Side-chain preferences of a nanobody designed against a bacterial phosphotransferase

The target is a bacterial phosphotransferase, or possibly one domain of it. The site is a mostly helical surface where nonpolar side chains lie among acidic ones.

Target sequence: MEEERSGKIIVHVDHDLADLIPGYLANRKKDIAAIKEALDKKDMATIRIIGHSMKGSGGGYGFESITDIGRIMEKAAKENNSEDIYLQMTRLDDYLHRLDIVYE

Starting nanobody (VHH) sequence: AVQLQASGGGFVQPGGSLRLSCAASGFTLSSPVMGWFRQAPGKEREFVSYIYGRLDLTYYADSVKGRFTISRDNSKNTVYLQMNSLRAEDTATYYCAKNVLLTGFTSPSSYKYWGQGTQVTVSS

Predicted complex (target, then binder):
């Protein structure tokens, strides 16, 4: 569940998942870099695959925005819509910067 | 309070160059999307360029791509628009703006905060 407070996005995550979270989030930062490189090469297939992966993984940790970003990213890549890809990269970076995880 | 101050406009001959500045206060440039727009007399305000500062992610209207460069200087909390190879059709009032919705980066309606315009006139 995501909620916004004081400029942070608060996500409540099961304490049993705590060891997995740093690696999961680090991979999302790597995804931003990979998408930027793929855009430079006009490699929409790579962007689609990354979007699909984010769509499939975000919900398991309660990162609803990552799932939504992934869904839109995948669709934008299929449609060759670079403007939406730029938008979703910005959303992802902003989300990761503002994220505040509360373990329960 | 969020404030934006655009400056650097002026008169220039075709082929010339100008650098516009947008000094920001009330926020830092790392998180927001900042945009440049322009409006010629009798025309609607149109998109020129935007920057997302944290990634230095930039995007340009087709009409200015290759001639204009958007950038930022965090130490001065200022966004710049370097305009090269200016043409008569670049004549307009130029506005800087801050997007708060993280959507519609090329649409004026998606920007909440606007600076005063600065006039750019390209003529022989």
């Amino acid at each position: 569940m995501e909620e916004e407070r004081s400029g942070k996005i608060i996500v409540h995550v099961d304490h049993d998942l705590a060891d997995l979270i740093p690696g999961y989030l680090a991979n999302r930062k790597k995804d931003i870099a990979a998408i930027k490189e793929a855009l430079d090469k006009k490699d929409m297939a790579t962007i689609r695959i990354i979007g699909h992966s984010m769509k499939g993984s975000g919900g398991g940790y309660g990162f609803e925005s990552i799932t939504d970003i992934g869904r839109i990213m995948e669709k934008a890549a299929k449609e060759n819509n670079s403007e939406d890809i730029y938008l979703q990269m910005t959303r992802l970076d902003d989300y990761l910067h503002r994220l505040d995880i509360v373990y329960e | 309070a969020v404030q934006l101050q655009a400056s650097g406009g002026g008169f220039v001959q075709p082929g010339g160059s100008l650098r516009l500045s947008c000094a920001a206060s009330g926020f830092t440039l790392s998180s927001p999307v900042m945009g440049w727009f322009r409006q010629a007399p009798g025309k609607e305000r149109e998109f020129v360029s935007y920057i997302y500062g944290r990634l230095d992610l930039t995007y340009y209207a087709d009409s200015v791509k290759g001639r204009f460069t958007i950038s930022r200087d965090n130490s001065k909390n200022t966004v710049y628009l370097q305009m090269n190879s200016l043409r008569a059709e670049d004549t307009a009032t130029y506005y800087c703006a801050k997007n708060v919705l993280l959507t519609g980066f090329t649409s004026p309606s998606s920007y909440k905060y606007w600076g005063q315009g600065t006039q750019v006139t390209v003529s022989s």

Residues are numbered sequentially along each chain, not by an antibody scheme. The starting nanobody uses its CDR2 and CDR3 loops to meet target residues from Glu83 to His97, along with Ile32 and Lys36. All structures and changes in binding described here are predictions, not measurements. Each trial makes one edit to the baseline, the best design so far, and is compared with it.

Trial 1 makes the edit Arg54Lys in CDR2, where the arginine forms a salt bridge with target Asp93 and both rests against and hydrogen-bonds to target His97. The variant is predicted to bind far more weakly, and it has no reliable pose on the target. Lysine keeps the positive charge, so the likely loss is arginine's flat guanidinium group, which can engage a carboxylate and a neighboring ring together.

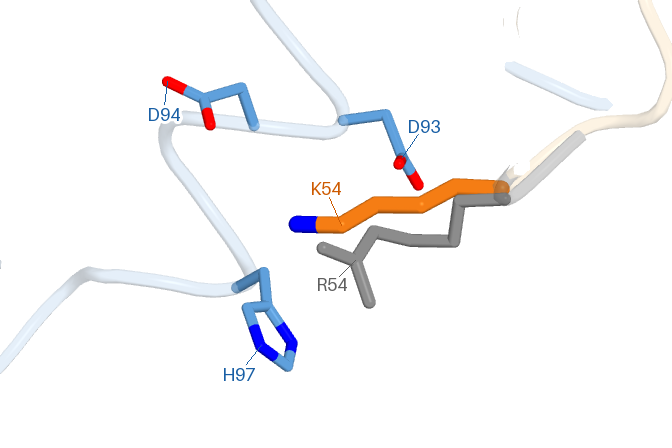
Arg54Lys is laid onto the baseline pose, with the old side chain in gray, the new one in orange, and target Asp93, Asp94 and His97 in blue. Dashes in these pictures mark polar contacts in a single prediction; only those that persist from model to model count as bonds in the text.

Trial 2, Thr58Trp, changes a CDR2 threonine that only grazes target Tyr86. The edit is computed to be strongly unfavorable. No dependable complex emerges, and so faint an original contact does not explain the result. The bulky indole may disturb the neighboring binder residues that face the target.

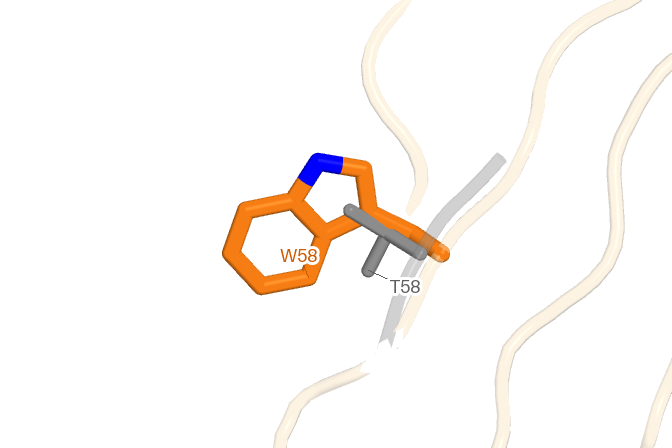
Thr58Trp is shown in close-up, with no target residue near enough to be drawn.

In trial 3, Thr106Arg replaces a CDR3 threonine that lies against target Glu83 and hydrogen-bonds to it. Predicted binding is essentially unchanged, and the baseline keeps threonine. The arginine still touches Glu83 and now forms a salt bridge with it. Plausibly the charge attraction is offset by the cost of desolvating and ordering a long side chain.

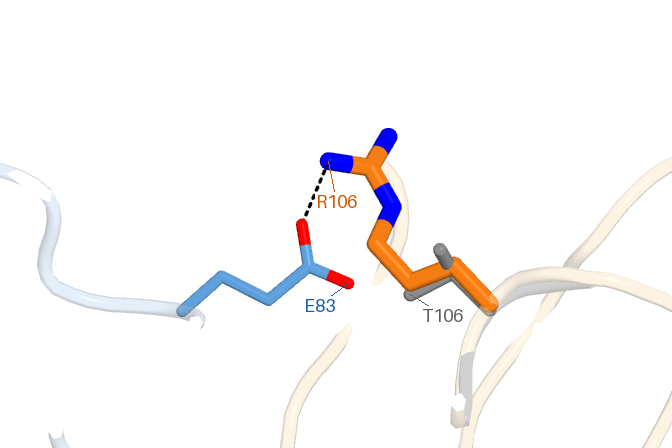
Thr106Arg is shown beside target Glu83.

Trial 4 tests Tyr52Lys in CDR2. The tyrosine packs against target Thr90 and Asp93 and makes a hydrogen bond to Asp93. By the score, the variant is far inferior, and it cannot be placed on the target with confidence. Although lysine could in principle pair with the aspartate, a flexible chain probably cannot replace the broad, rigid ring and its hydroxyl.

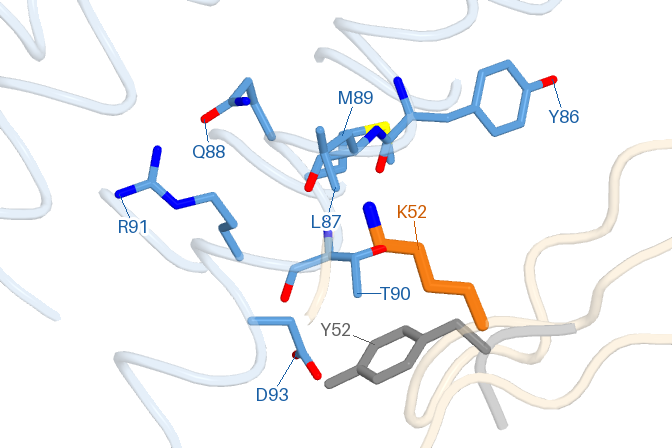
Tyr52Lys is laid onto the baseline pose among target residues including Tyr86, Met89, Thr90 and Asp93.

Trial 5 is Leu57Ile, at a CDR2 leucine that sits against target Tyr86 and Met89. This variant is predicted to bind more weakly, and its pose is uncertain. The two side chains have the same size and similar hydrophobicity, which points to shape: isoleucine branches nearer the backbone and may fit this patch less well.

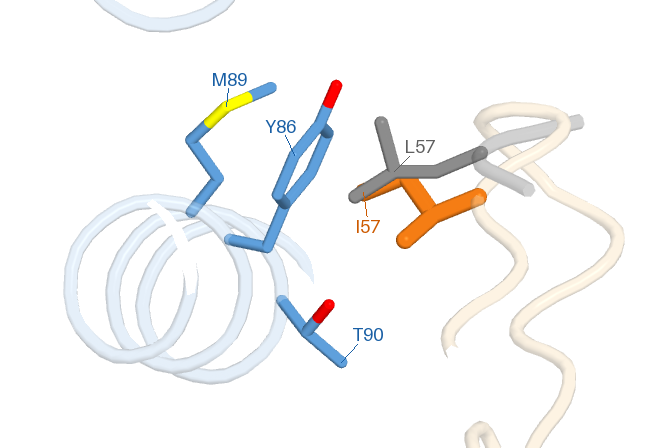
Leu57Ile appears with target Tyr86, Met89 and Thr90.

Trial 6 introduces Leu55Asp in CDR2. The leucine side chain contacts target Ile32 and Asp93, while its backbone hydrogen-bonds to target Lys36. The change is computed to be highly unfavorable and leaves no trustworthy pose. Aspartate would remove nonpolar surface from Ile32 and bring a negative charge close to Asp93, and either effect could contribute.

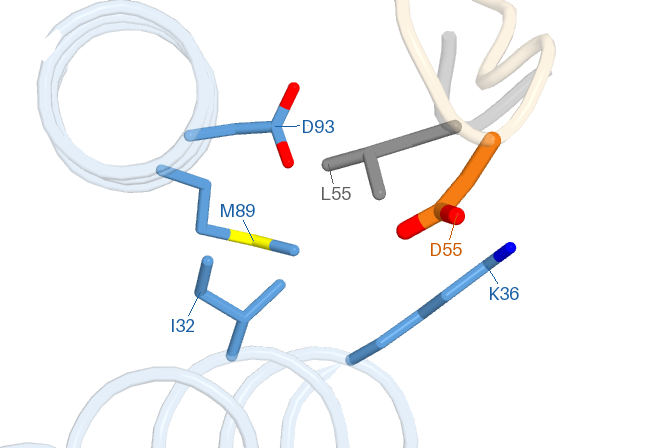
Leu55Asp is overlaid on the baseline pose near target Ile32, Lys36, Met89 and Asp93.

In trial 7, Arg54Gly replaces the arginine that engages target Asp93 and His97. Predicted binding is much weaker, with no well-defined complex. Glycine has no side chain to reach either partner and may also loosen the loop. Together with the lysine result, this suggests that the position depends on arginine's particular reach and hydrogen-bonding geometry.

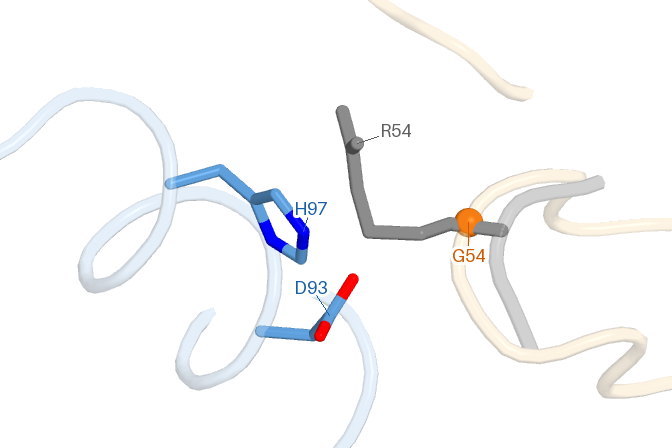
Arg54Gly is shown with target Asp93 and His97.

Trial 8, Tyr50Lys, alters a CDR2 tyrosine that makes only marginal contact with target Tyr86. The variant is inferior by the score, and its placement is unreliable. Direct contacts say little about why. The ring may support the nanobody's own binding loops in a way that a charged, flexible chain cannot.

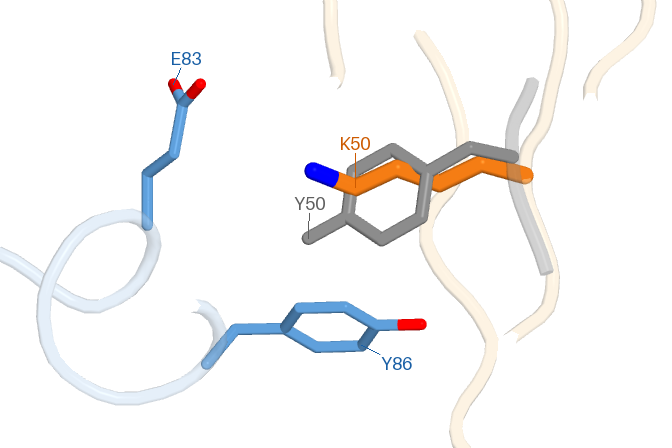
Tyr50Lys is drawn with target Glu83 and Tyr86.

Trial 9 makes the edit Tyr52Arg, at the ring that covers target Thr90 and hydrogen-bonds to Asp93. It is computed to be very unfavorable, and no convincing pose results. Arginine offers a planar group and hydrogen-bond donors, yet fares as lysine does. A charge complementary to Asp93 is apparently no substitute for the tyrosine's fit.

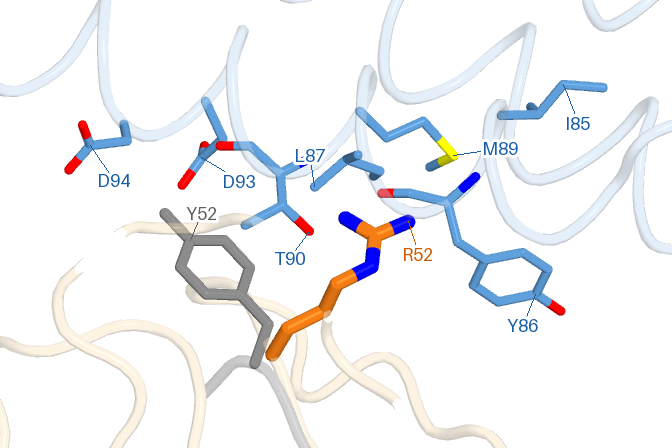
Tyr52Arg is laid onto the baseline pose among target residues including Tyr86, Thr90, Asp93 and Asp94.

Trial 10 tests Gly104Arg in CDR3, where the glycine just brushes target Leu87. The variant is predicted to bind more tightly and becomes the baseline. The arginine makes no persistent target contact in this model, so the contacts do not explain the gain. It may restrict a flexible loop, or add useful positive charge near an acidic surface.

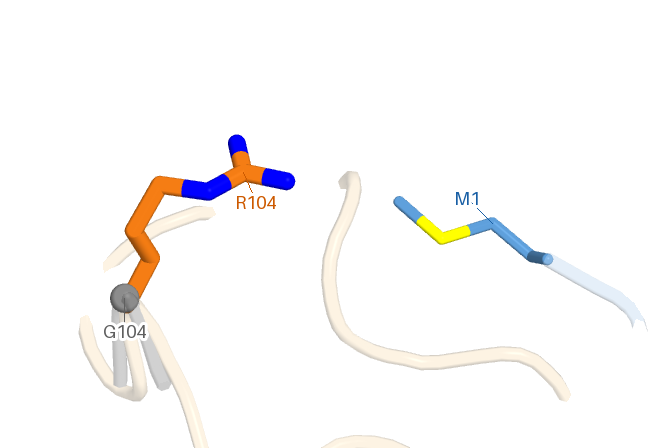
Gly104Arg is shown with target Met1.

In trial 11, Leu55Thr changes the leucine that lies against target Ile32 and Asp93. The result is far inferior to the new baseline by the score, and the complex is not confidently modelled. Threonine is uncharged, so repulsion cannot be the whole explanation at this position. A short, polar side chain probably fails to cover Ile32.

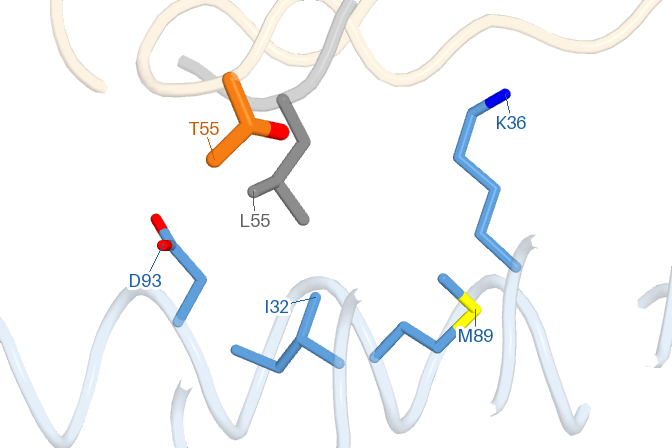
Leu55Thr appears with target Ile32, Lys36, Met89 and Asp93.

Trial 12 is Leu101Val, at a CDR3 leucine in light contact with Glu3 and Arg5 of the target's N-terminal loop. The edit is computed to be favorable and is carried forward alongside Gly104Arg. The valine rests against target Glu2. A more compact side chain may sit more easily beside this segment, although chain ends are often mobile and the exact contact deserves caution.

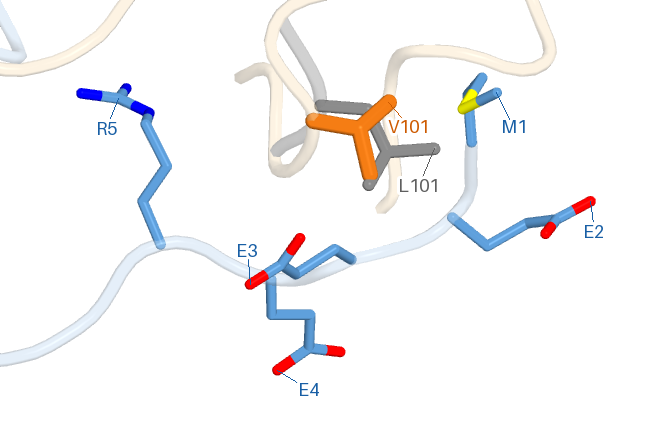
Leu101Val is shown beside target residues Met1 through Arg5.

Trial 13 introduces Tyr52Ile, exchanging the tyrosine that contacts target Thr90 and Asp93 for a branched aliphatic residue. The variant is predicted to bind much more weakly. The pose shifts, and the isoleucine meets target Tyr86 and Thr90 with no bond to Asp93. Binder Tyr50 gains contact with Tyr86, binder Leu55 leaves target Ile32 and picks up Met89, and binder Arg54 loses its hydrogen bond to His97. The tyrosine thus seems to hold CDR2 in register, a role that would also account for the lysine and arginine results.

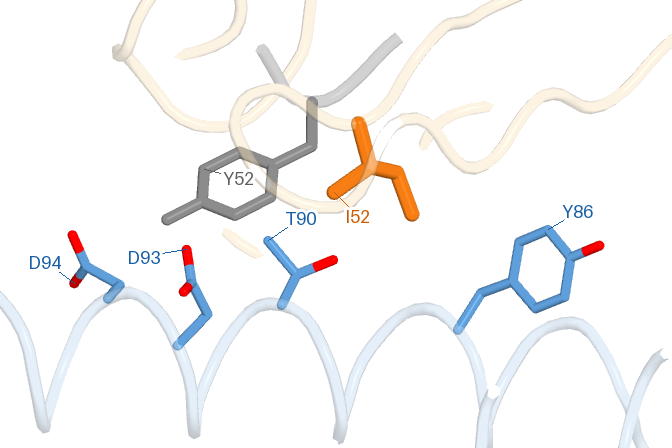
Tyr52Ile is drawn with target Tyr86, Thr90, Asp93 and Asp94.

Trial 14 tests Leu55Phe, at the leucine that touches target Ile32 and Asp93 and bonds through its backbone to Lys36. The score ranks it far inferior to the baseline. Phenylalanine keeps the packing partners, but the Lys36 hydrogen bond disappears. Elsewhere, binder Tyr52 gains a hydrogen bond to the backbone of target Asp94, and binder Arg54 gains a salt bridge to that residue. These additions evidently do not compensate, perhaps because the larger ring displaces the loop backbone from its preferred position.

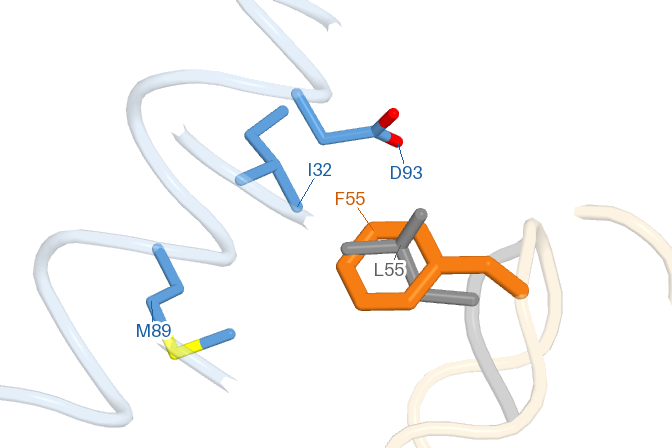
Leu55Phe is shown with target Ile32, Met89 and Asp93.

In trial 15, Leu55Gln replaces the same leucine beside target Ile32 and Asp93. The edit is computed to be strongly unfavorable, and no reliable pose is found. Glutamine is long enough to reach, but ends in a polar amide. Taken with aspartate, threonine and phenylalanine, it suggests that this spot needs both nonpolar character and leucine's size and shape.

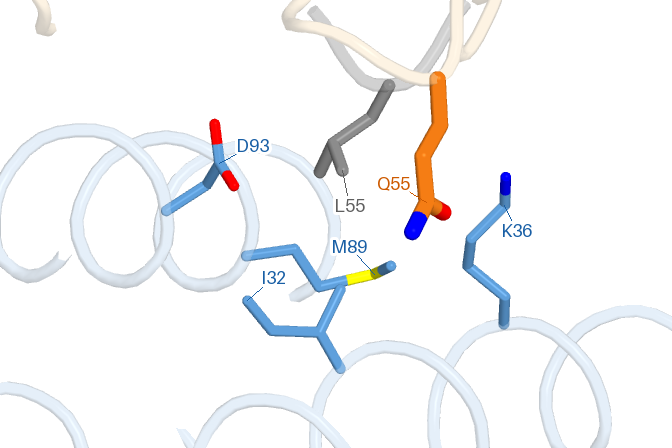
Leu55Gln is overlaid on the baseline pose with target Ile32, Lys36, Met89 and Asp93.

Trial 16, Thr106Asp, changes the threonine that hydrogen-bonds to target Glu83. Binding is predicted to be far weaker, and the nanobody has no settled placement. Repulsion between the carboxylates is the likely cause, consistent with neutral threonine and positive arginine serving about equally well here.

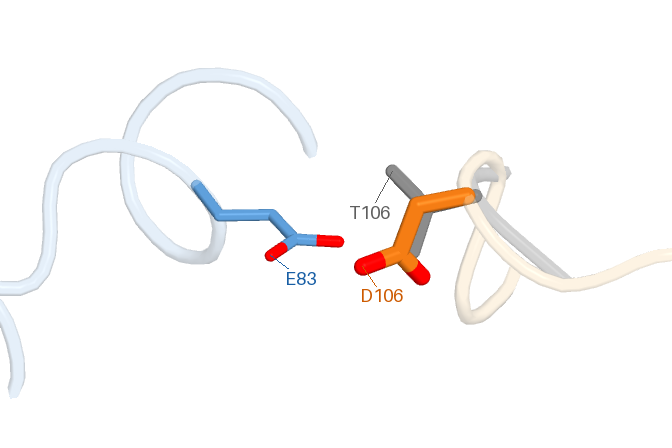
Thr106Asp appears beside target Glu83.

Trial 17 makes the edit Phe105Leu in CDR3, where the ring lies against target Leu87 and Thr90. The variant is superior by the score and becomes the baseline. The leucine keeps the Leu87 contact, while binder Leu102 now reaches Thr90 and binder Tyr52 gains a hydrogen bond to the backbone of target Asp94. The smaller side chain may let its neighbors settle closer to the helix. That same hydrogen bond appears with Leu55Phe, however, so it does not by itself signal a better design.

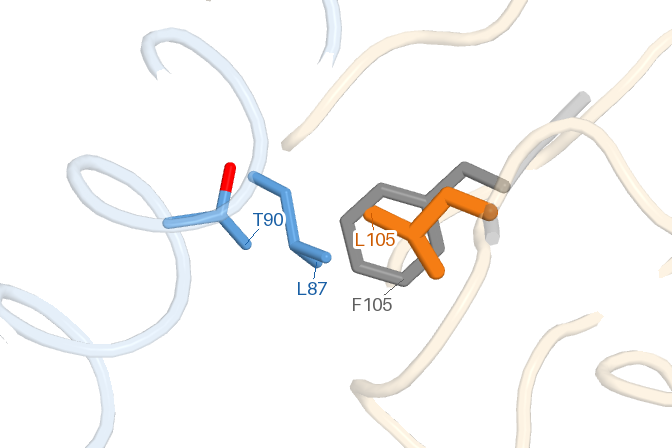
Phe105Leu is shown with target Leu87 and Thr90.

The best design overall carries Gly104Arg, Leu101Val and Phe105Leu. It is predicted to bind far more tightly than the starting nanobody, and its interface is modelled with confidence.

Final nanobody sequence: AVQLQASGGGFVQPGGSLRLSCAASGFTLSSPVMGWFRQAPGKEREFVSYIYGRLDLTYYADSVKGRFTISRDNSKNTVYLQMNSLRAEDTATYYCAKNVVLTRLTSPSSYKYWGQGTQVTVSS

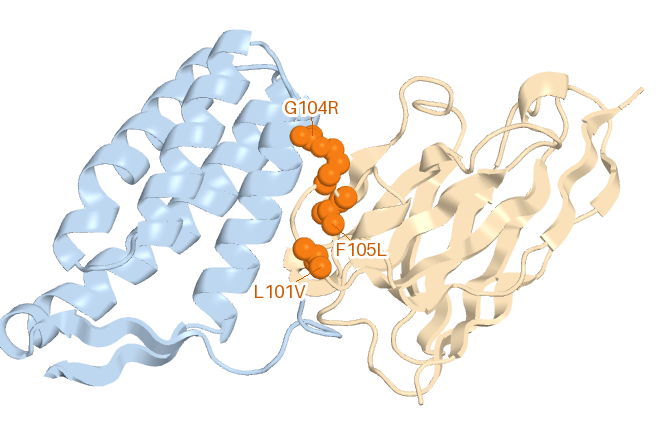
The whole final complex shows the target in pale blue and the binder in pale orange, with the side chains from Leu101Val, Gly104Arg and Phe105Leu as orange spheres.

For this target, the predictions favor a closely fitted CDR2. Binder position 52 calls for tyrosine, which covers target Thr90 and Asp93 and hydrogen-bonds to Asp93 and the Asp94 backbone. Position 54 calls for arginine, spanning target Asp93 and His97. Leucine is preferred at position 55, against target Ile32 with its backbone bonded to Lys36, and at position 57, against target Tyr86 and Met89. Binder Tyr59 contacts target Glu83 and Tyr86, though no trial tests it.

In CDR3 the predictions leave more room for change. They favor compact nonpolar side chains, with valine at position 101 and leucine at position 105 against target Leu87. In the final model, the unedited binder residues Val100 and Leu102 also take part, the former touching target Glu4 and the latter Thr90, Arg91 and Asp94. Near target Glu83, a hydrogen-bond donor or a positive charge is preferred. Threonine or arginine serves at position 106, and binder Arg104 forms a salt bridge with Glu83 in the final model, although its predicted benefit appears before that contact does.

The predictions argue against a negative charge at position 106, polar or bulkier replacements for binder Leu55, and lysine or arginine in place of Tyr52. They also disfavor the seemingly conservative Arg54Lys and Leu57Ile. Binder Tyr50 and Thr58 hardly reach the target, yet the edit tried at each is computed to be unfavorable, so sparse contact is not enough reason to treat a position as free to change.